# Side-chain changes in a minibinder for a MarR family regulator

The target was a MarR family winged helix-turn-helix transcriptional regulator from Pseudomonadota, possibly one domain of the full protein.

Target sequence: MARVPSAAPRTSAPAVAARPIGFLLQRAHTILRERLAGALSESGLHLGHVAVLGTLLDAPGLSQRELGARTGIEKSSMVIFVDALERDGWLKRERHPTDRRTQALFLTEAGAMRLADIGPRLRAVEEQYLAVLAPQERTALEQTLDKLIAGPDPRVG

Starting binder, 64 residues: MSYWEAPYSALRRLRRMRREHAAFGPENPDDELDEDGLTREERIMLTVAEAFFGPERVAAFLAQ

Here is the predicted structure of the unmutated complex.
Amino acid sequence: MARVPSAAPRTSAPAVAARPIGFLLQRAHTILRERLAGALSESGLHLGHVAVLGTLLDAPGLSQRELGARTGIEKSSMVIFVDALERDGWLKRERHPTDRRTQALFLTEAGAMRLADIGPRLRAVEEQYLAVLAPQERTALEQTLDKLIAGPDPRVG
Amino acid sequence: MSYWEAPYSALRRLRRMRREHAAFGPENPDDELDEDGLTREERIMLTVAEAFFGPERVAAFLAQ
């Protein structure tokens, strides 16, 4: 008996519905990241500048190598970012108090104010990115992502 | 740390600093406090956090 090929599954859901959740999450993040990068570019900034300044707000006194490890920024790019941020007065280098061969990096007050100046722009980009969602869809997305980030449910005692 | 994770991590650091300040006073007792009772470092961190996350979300986070 001849096998009937299922070559015409025309009633099937679109291929988009079959894509793995990991692909969808990565793609959604990439779109947001590109829009954030575009908005910063209009201000002469790179996402790397924001990552460097924000990391120094979180952890003052890092060496350039430690900053690279924390941000994942490749060494040659980090040199460029740190030099540019120092030139603009947004971070400063000081001699490390316990290791004279290492310089410690600190966010300046001007750098902190630069971050504060940028923040509303990035927030607005995120709001526009989410605007394609109905309000209930946005709420559900946030709750679902929070569950995934938190991990398995706690046990009931 | 990514461009979002770093500001969020700094906000968590601010919450720890505020809890310690409330329990024991400022880490450096010579630090001047502003009109809201914040050290200069705390004020700077709060300003950046509110810029990135909005004042309502920051207030809710710090109250936890």
């Amino acid at each position: 008996m001849a096998r009937v090929p299922s070559a015409a599954p025309r009633t099937s859901a679109p291929a988009v519905a079959a894509r793995p959740i990991g692909f969808l999450l990565q793609r959604a993040h990439t779109i947001l990241r590109e829009r954030l990068a575009g908005a910063l570019s209009e201000s002469g900034l790179h996402l790397g500048h924001v990552a460097v300044l924000g990391t120094l707000l979180d952890a003052p006194g890092l060496s350039q190598r430690e900053l690279g490890a924390r941000t994942g920024i490749e060494k040659s790019s980090m040199v460029i970012f740190v030099d540019a941020l120092e030139r603009d007065g947004w971070l400063k280098r000081e001699r490390h108090p316990t290791d004279r061969r290492t310089q410690a990096l600190f966010l300046t007050e001007a750098g902190a104010m630069r971050l504060a100046d940028i923040g509303p722009r990035l927030r607005a980009v995120e709001e526009q990115y989410l605007a394609v969602l109905a309000p209930q869809e946005r709420t559900a997305l946030e709750q679902t992502l929070d569950k995934l980030i938190a991990g398995p449910d706690p046990r009931v005692g | 740390m990514s461009y979002w994770e770093a500001p969020y991590s700094a906000l968590r650091r601010l919450r720890r600093m505020r809890r310690e300040h409330a329990a024991f006073g400022p880490e450096n007792p010579d630090d001047e406090l502003d009109e809201d009772g914040l050290t200069r470092e705390e004020r700077i961190m709060l300003t950046v956090a509110e810029a990135f996350f909005g004042p309502e979300r920051v207030a809710a986070f710090l109250a936890q």

The site was mostly helical. Target Leu36, Leu47, Val50, Leu57, Leu115 and Leu122 offered hydrophobic surface, Gly54 and Gly119 left room for close packing, and Asp58, Glu109, Arg123 and Glu142 supplied polar partners.

The binder's first helix laid Tyr3 and Trp4 against target leucines and reached target Asp58 with Ser9 and Arg13. Its second helix packed through Met45, Val48, Ala51 and Phe52. Binder Arg40 and Arg57 formed salt bridges with target Glu109 and Glu142, respectively.

All structures and binding outcomes here were predicted by computer, and none was measured. Each design was made from the running best, initially the starting binder, and compared with it.

## Met1→Arg, Glu50→Met and Ala51→Arg

With Met1→Arg, Glu50→Met and Ala51→Arg together, predicted affinity fell sharply. Binder residue 1 lost its backbone hydrogen bond to target Arg70, while residue 50 still only grazed target Arg123. Binder Arg51 kept the alanine's contacts with target Ala116, Pro120 and Arg123, but the first helix lost some packing on target Thr55 and Asp58. Placing arginines near target arginines may have been unfavorable, though no single change could be blamed.

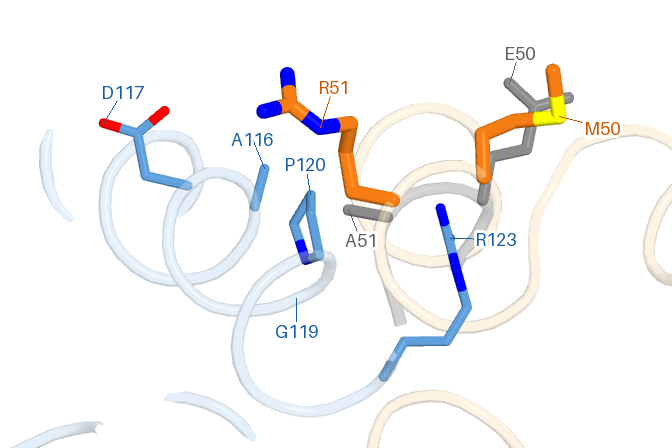
Ala51→Arg and Glu50→Met near target Ala116, Pro120 and Arg123, with old side chains in gray, new ones in orange and target residues in blue. The close-ups each come from a single predicted structure, whose polar contacts are dashed; a bond that most other predictions lack is treated as absent in the text.

## Ala51→Ser

Ala51→Ser left predicted affinity about the same. In the binder's second helix, serine kept the packing on target Ala116 and the backbone hydrogen bond to Arg123, but lost Pro120. Serine is little larger than alanine, which probably explained the tolerance.

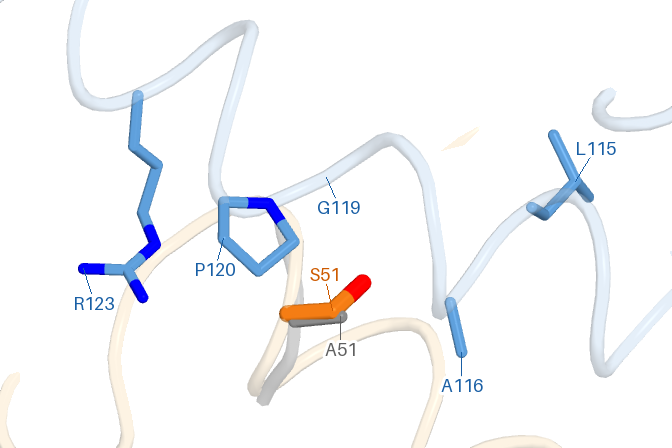
Ala51→Ser beside target Ala116, Pro120 and Arg123.

## Ala6→Glu, Ile44→Val and Gly54→Glu

The design with Ala6→Glu, Ile44→Val and Gly54→Glu ranked far lower. Binder Glu6 lay on target Gly54 and Thr55 as alanine had, putting a charge against an uncharged surface. Binder residues 44 and 54 remained marginal to the interface. The pose shifted, separating binder Tyr3 and Phe52 from target Val50, and binder Met45 from target Leu57. Crowding at position 6 was one possible cause.

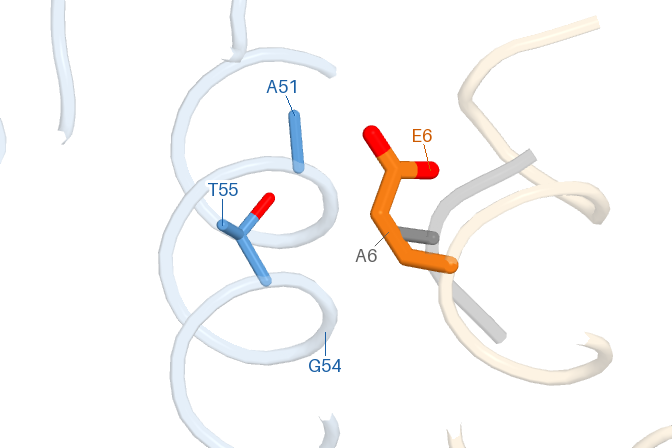
Ala6→Glu against target Ala51, Gly54 and Thr55.

## Ala49→Leu

Predicted affinity held roughly steady with Ala49→Leu. The alanine, in the binder's second helix, had no stable contact, whereas leucine reached target Leu57. Binder Ala10, Met45 and Val48 already covered that residue, so another hydrophobic neighbor may have added little.

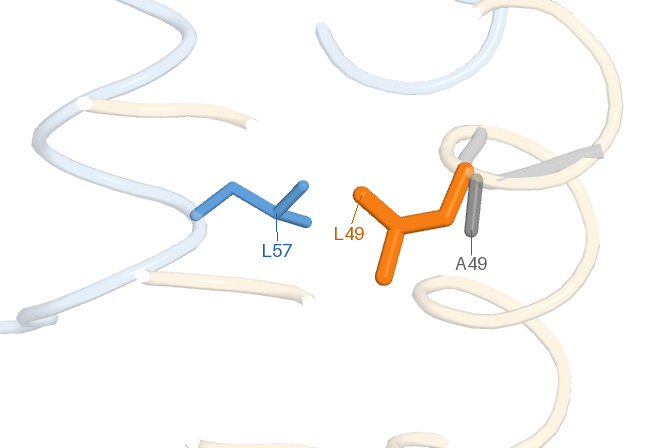
Ala49→Leu beside target Leu57.

## Arg13→Gln

Arg13→Gln lowered predicted affinity. Binder Arg13 had donated a hydrogen bond to the backbone of target Leu57 and packed on Asp58 and Pro60. Glutamine only brushed Asp58, and binder Val48 also lost target Ala112. Arginine's length and positive charge seemed to suit this acidic end of a target helix.

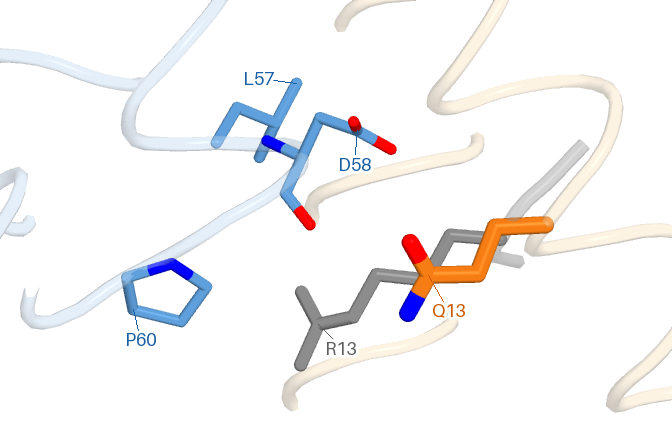
Arg13→Gln near target Leu57, Asp58 and Pro60.

## Arg13→Asn, Met45→Glu and Ala51→Gly

Predicted affinity was much lower for Arg13→Asn, Met45→Glu and Ala51→Gly. Binder Asn13 hydrogen-bonded to target Asp58 but lost arginine's other contacts. Binder Glu45 set a charge against hydrophobic target Leu57. Binder Gly51 kept the backbone bond to target Arg123 but no longer packed on Ala116 or Pro120. Each change was a plausible liability, and their shares could not be separated.

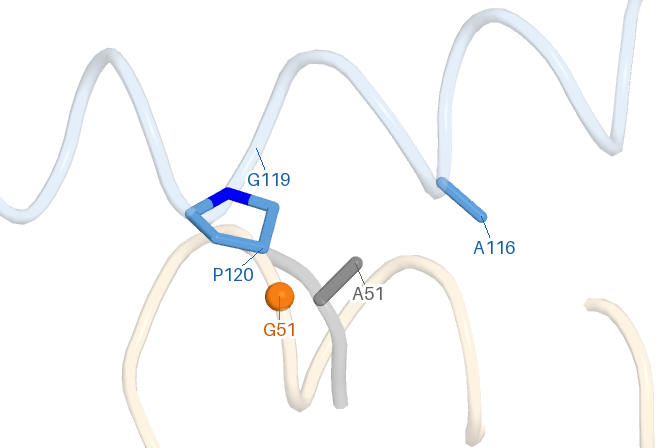
Ala51→Gly beside target Ala116, Gly119 and Pro120.

## Phe52→Tyr

Phe52→Tyr was expected to hurt binding. Binder Phe52 had nestled among target Val50, Leu115, Gly119 and Leu122. Tyrosine lost Val50, and binder Ala6 lost target Thr55. The added hydroxyl probably fitted poorly in this nonpolar pocket.

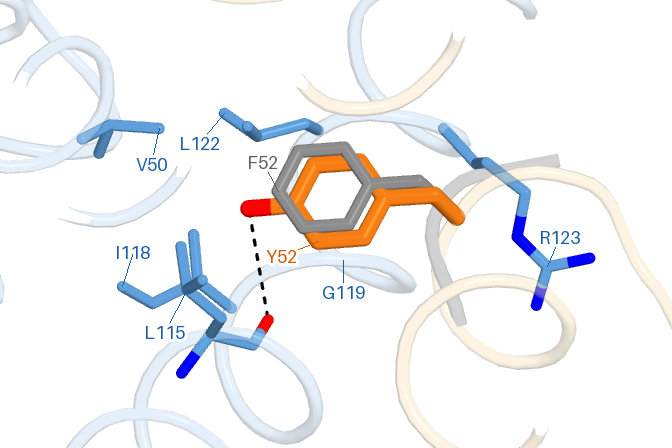
Phe52→Tyr among target Val50, Leu115, Gly119 and Leu122.

## Ser9→Gln, Ile44→Leu and Gly54→Met

Combining Ser9→Gln, Ile44→Leu and Gly54→Met gave a design that ranked far lower. The model could not place it reliably, so its contacts were unknown. Beforehand, binder Ser9 had hydrogen-bonded to target Asp58, while binder Ile44 and Gly54 had hardly met the target. Disturbing that bond, or losing a flexible glycine in a binder loop, might have mattered.

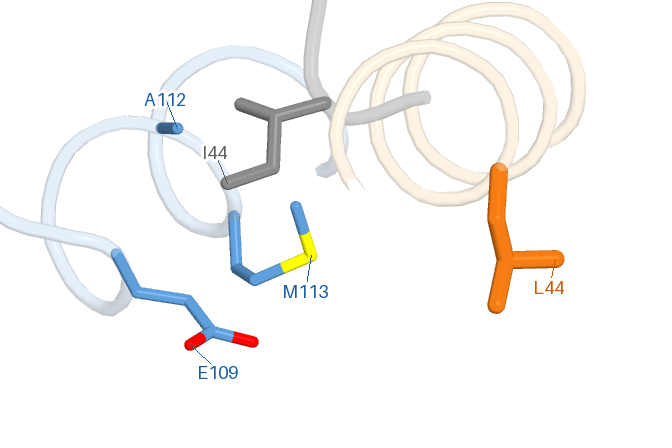
Ile44→Leu, laid onto the earlier design's pose, near target Glu109, Ala112 and Met113.

## Ala6→Leu, Ala51→Lys and Arg57→Lys

Ala6→Leu, Ala51→Lys and Arg57→Lys brought a large fall in predicted affinity. Binder Leu6 added a contact with target Ala51, but binder Tyr3 and Phe52 both lost target Val50. Binder Lys51 lost the backbone bond to target Arg123, and binder Lys57 lost the salt bridge to target Glu142. Larger side chains in place of the two alanines may have held the helices away from the surface.

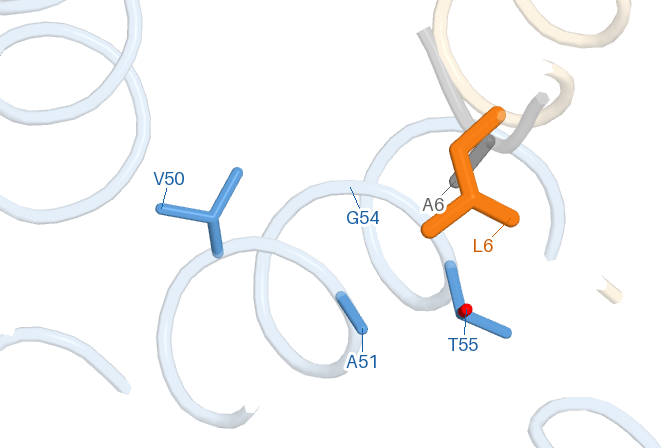
Ala6→Leu near target Val50, Ala51, Gly54 and Thr55.

## Tyr3→Glu, Trp4→Arg and Ala6→Ser

Predicted affinity dropped steeply with Tyr3→Glu, Trp4→Arg and Ala6→Ser. Binder Tyr3 had packed on target Arg33, Leu36, Leu47 and Val50, but neither Glu3 nor Ser6 made a lasting contact. Binder Arg4 left the tryptophan's leucine partners and lay near the like charge of target Arg70. Binder Met45 and Phe52 lost packing too. Together, the changes appeared to unseat the start of the first helix.

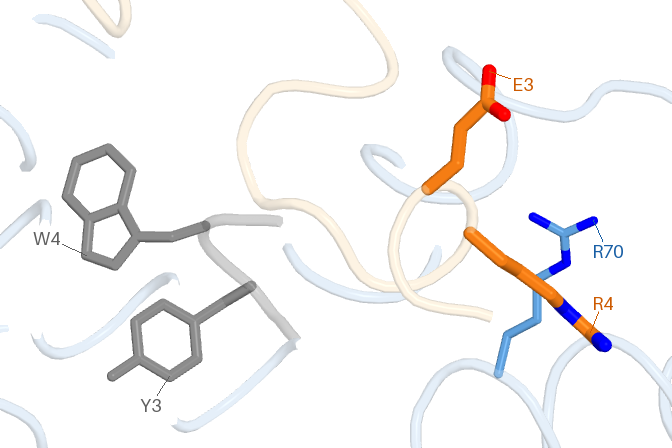
Tyr3→Glu and Trp4→Arg near target Arg70, with the old binder laid onto the new pose.

## Pro7→Met, His21→Ala and Ala51→Ser

With Pro7→Met, His21→Ala and Ala51→Ser, predicted affinity rose, and all three were carried into a new running best. Binder Met7 lightly touched target Gly54 and Leu57, where proline had made no steady contact. Binder residue 21 stayed off the interface, and Ser51 behaved as before. Binder Tyr3 gained target Leu122, while Trp4 moved from it toward target Leu32.

Since Ala51→Ser alone had been neutral, the other changes were likelier contributors. Methionine and alanine both favor helices and may have steadied the first one, but neither was tested alone.

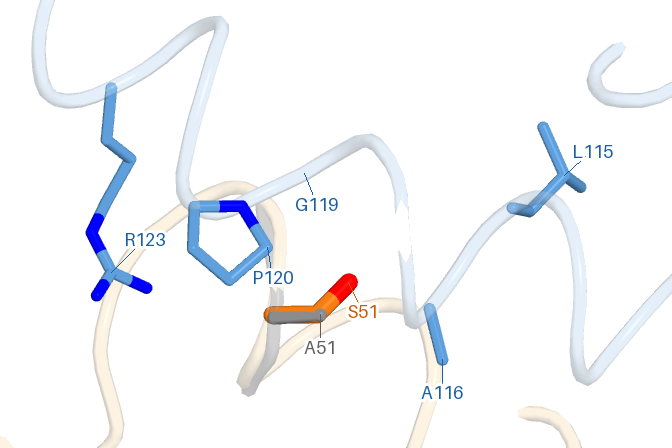
Ala51→Ser near target Leu115, Ala116, Pro120 and Arg123.

## Thr47→Arg

Thr47→Arg ranked about level with the new running best. From the binder's second helix, arginine packed on target Ala116, which threonine had only skimmed. Binder Ile44 gained target Glu109, but binder Ala10 lost a backbone hydrogen bond to target Asp58. The gains and loss may have offset each other.

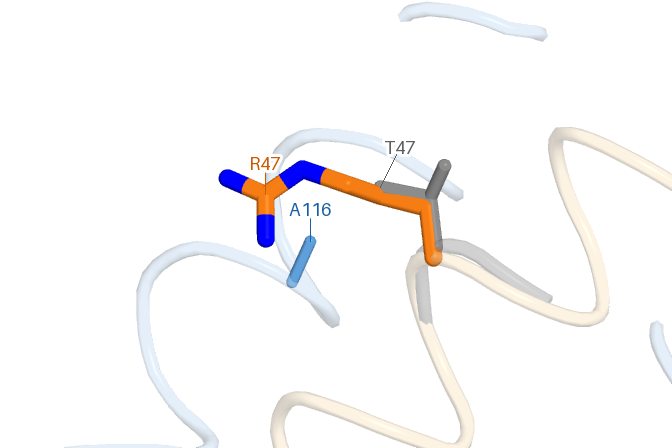
Thr47→Arg beside target Ala116.

## Phe52→Leu

Predicted affinity was lower after Phe52→Leu. Binder Leu52 kept target Gly119 but lost Val50, Leu115 and Leu122. Binder Ser51 gained a hydrogen bond to the backbone of target Ala116, while binder Arg13 lost its packing. Alongside the tyrosine result, this suggested that the pocket needed phenylalanine's size as well as its nonpolar character.

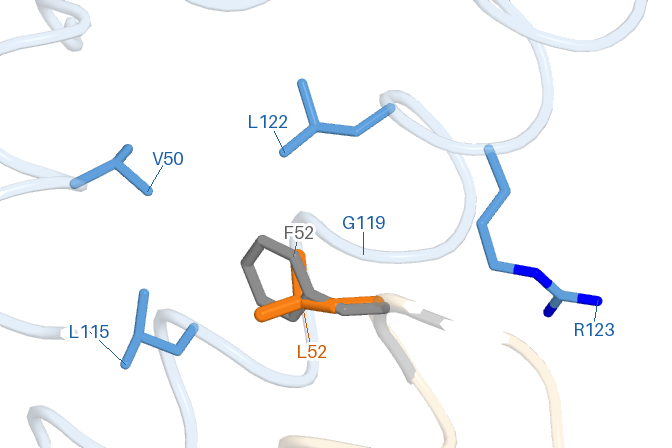
Phe52→Leu among target Val50, Leu115, Gly119 and Leu122.

## Tyr3→Glu

On its own, Tyr3→Glu ranked lower. Binder Glu3 formed a salt bridge with target Arg33 and still touched Leu47 and Val50, but lost Leu36 and Leu122. The new charge pair apparently could not replace a broad ring on this hydrophobic patch.

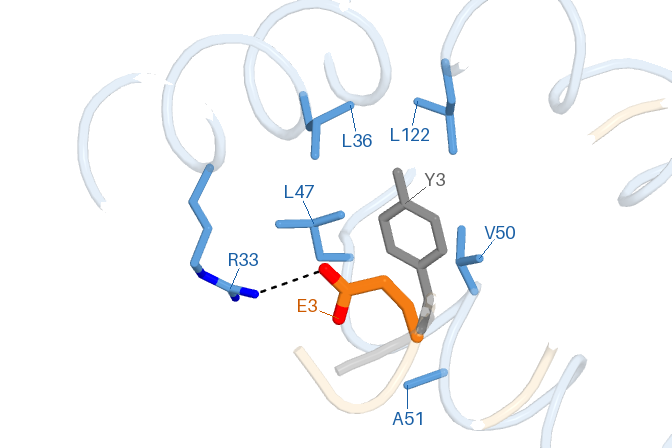
Tyr3→Glu near target Arg33, Leu36, Leu47, Val50 and Leu122.

## Met1→Pro

Met1→Pro made little difference to predicted affinity. In the running best, binder Met1 packed on target Arg70 and Thr71 and shared a backbone hydrogen bond with Thr71. Proline kept only the Thr71 packing, suggesting that the other contacts at this chain end contributed little.

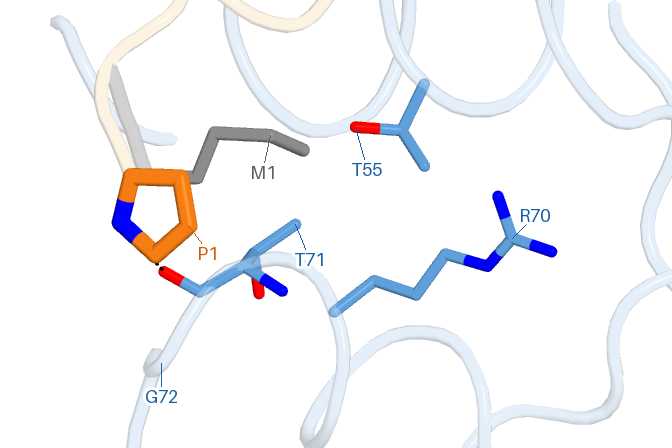
Met1→Pro near target Arg70, Thr71 and Gly72.

## Arg13→Tyr, Arg40→Lys and Glu50→His

The combination of Arg13→Tyr, Arg40→Lys and Glu50→His was expected to hurt binding greatly. Binder Tyr13 lost the bond to the target Leu57 backbone and the packing on Pro60, scarcely reaching Asp58. Binder Lys40 preserved the salt bridge to target Glu109, and His50 stayed at the fringe near target Arg123. Position 13 was the likeliest cause, although it was not isolated here.

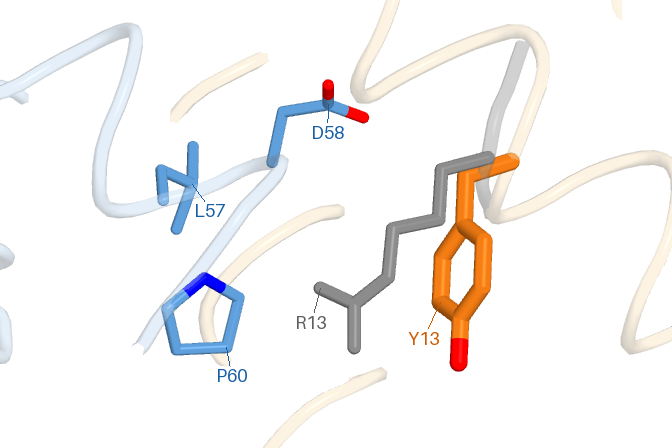
Arg13→Tyr near target Leu57, Asp58 and Pro60.

## Met7→Ile, Arg13→Glu and Met45→Leu

Predicted affinity fell with Met7→Ile, Arg13→Glu and Met45→Leu. Binder Ile7 lost a light touch on target Leu57, whereas Leu45 packed there as methionine had. Binder Glu13 made no steady contact, perhaps because target Asp58 repelled it. The result fitted the other losses of Arg13, with the caveat that three residues changed.

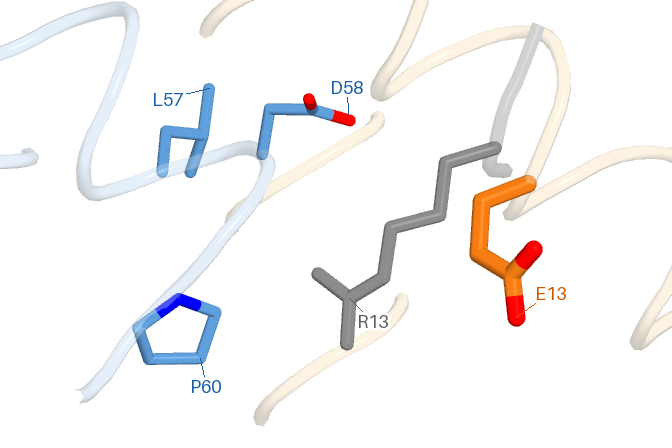
Arg13→Glu near target Leu57, Asp58 and Pro60.

## Trp4→Gln

Trp4→Gln raised predicted affinity and became the running best. Binder Trp4 had packed on target His29, Leu32 and Leu36, while glutamine only grazed Leu36. Neighboring binder Tyr3 gained a contact with target Ala51. The lost packing did not explain the gain, but removing the bulky ring may have let the tyrosine settle more closely.

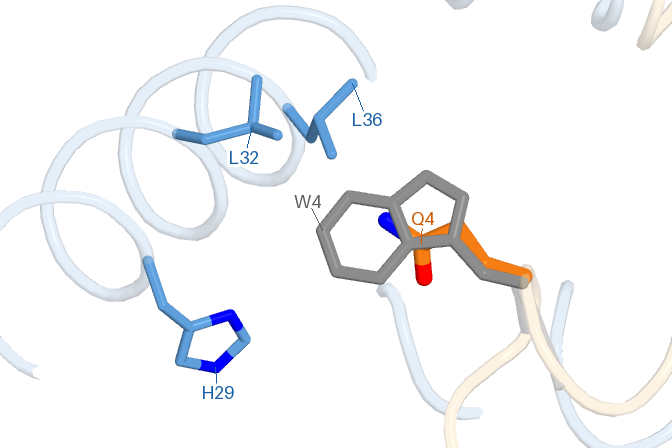
Trp4→Gln near target His29, Leu32 and Leu36.

## The overall best design

The best design carried Trp4→Gln, Pro7→Met, His21→Ala and Ala51→Ser. It ranked far higher than the start, with a confidently predicted interface in which binder Met7 now packed on target Leu57.

Final binder sequence: MSYQEAMYSALRRLRRMRREAAAFGPENPDDELDEDGLTREERIMLTVAESFFGPERVAAFLAQ

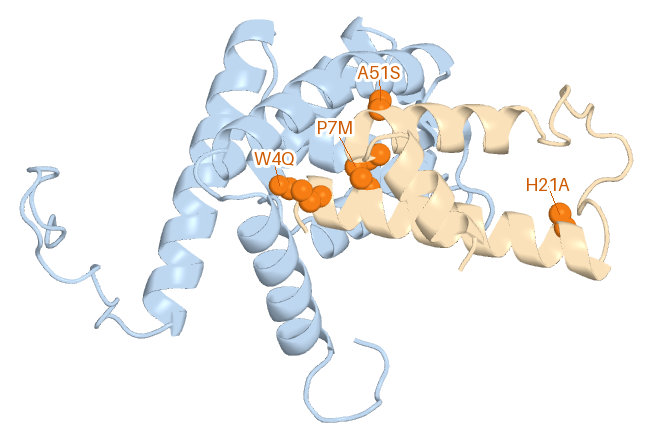
The final complex, with the target in pale blue, the binder in pale orange and side chains differing from the start as orange spheres.

## What this target wants from a binder

The predictions favored two aromatic anchors. Binder Tyr3 covered target Leu36, Leu47, Val50, Ala51 and Leu122, while binder Phe52 filled the pocket around target Val50, Leu115, Gly119 and Leu122. Between the helices, binder Met7, Ala10, Met45 and Val48 surrounded target Leu57 with nonpolar side chains.

The best-supported polar position was binder Arg13, with its hydrogen bond to the target Leu57 backbone: every design replacing it ranked lower. Binder Ser9 paired with target Asp58, and binder Arg40 and Arg57 kept their salt bridges, though these were never tested singly.

The predictions also leaned toward small side chains, alanine at binder position 6 and alanine or serine at 51, but larger ones were tried only in combinations. Glutamine was preferred to tryptophan at 4, and added contacts at 47 or 49 brought no clear gain. The changes to avoid, on these predictions, were replacing Arg13, trading Tyr3 for an acid, and making Phe52 smaller or more polar.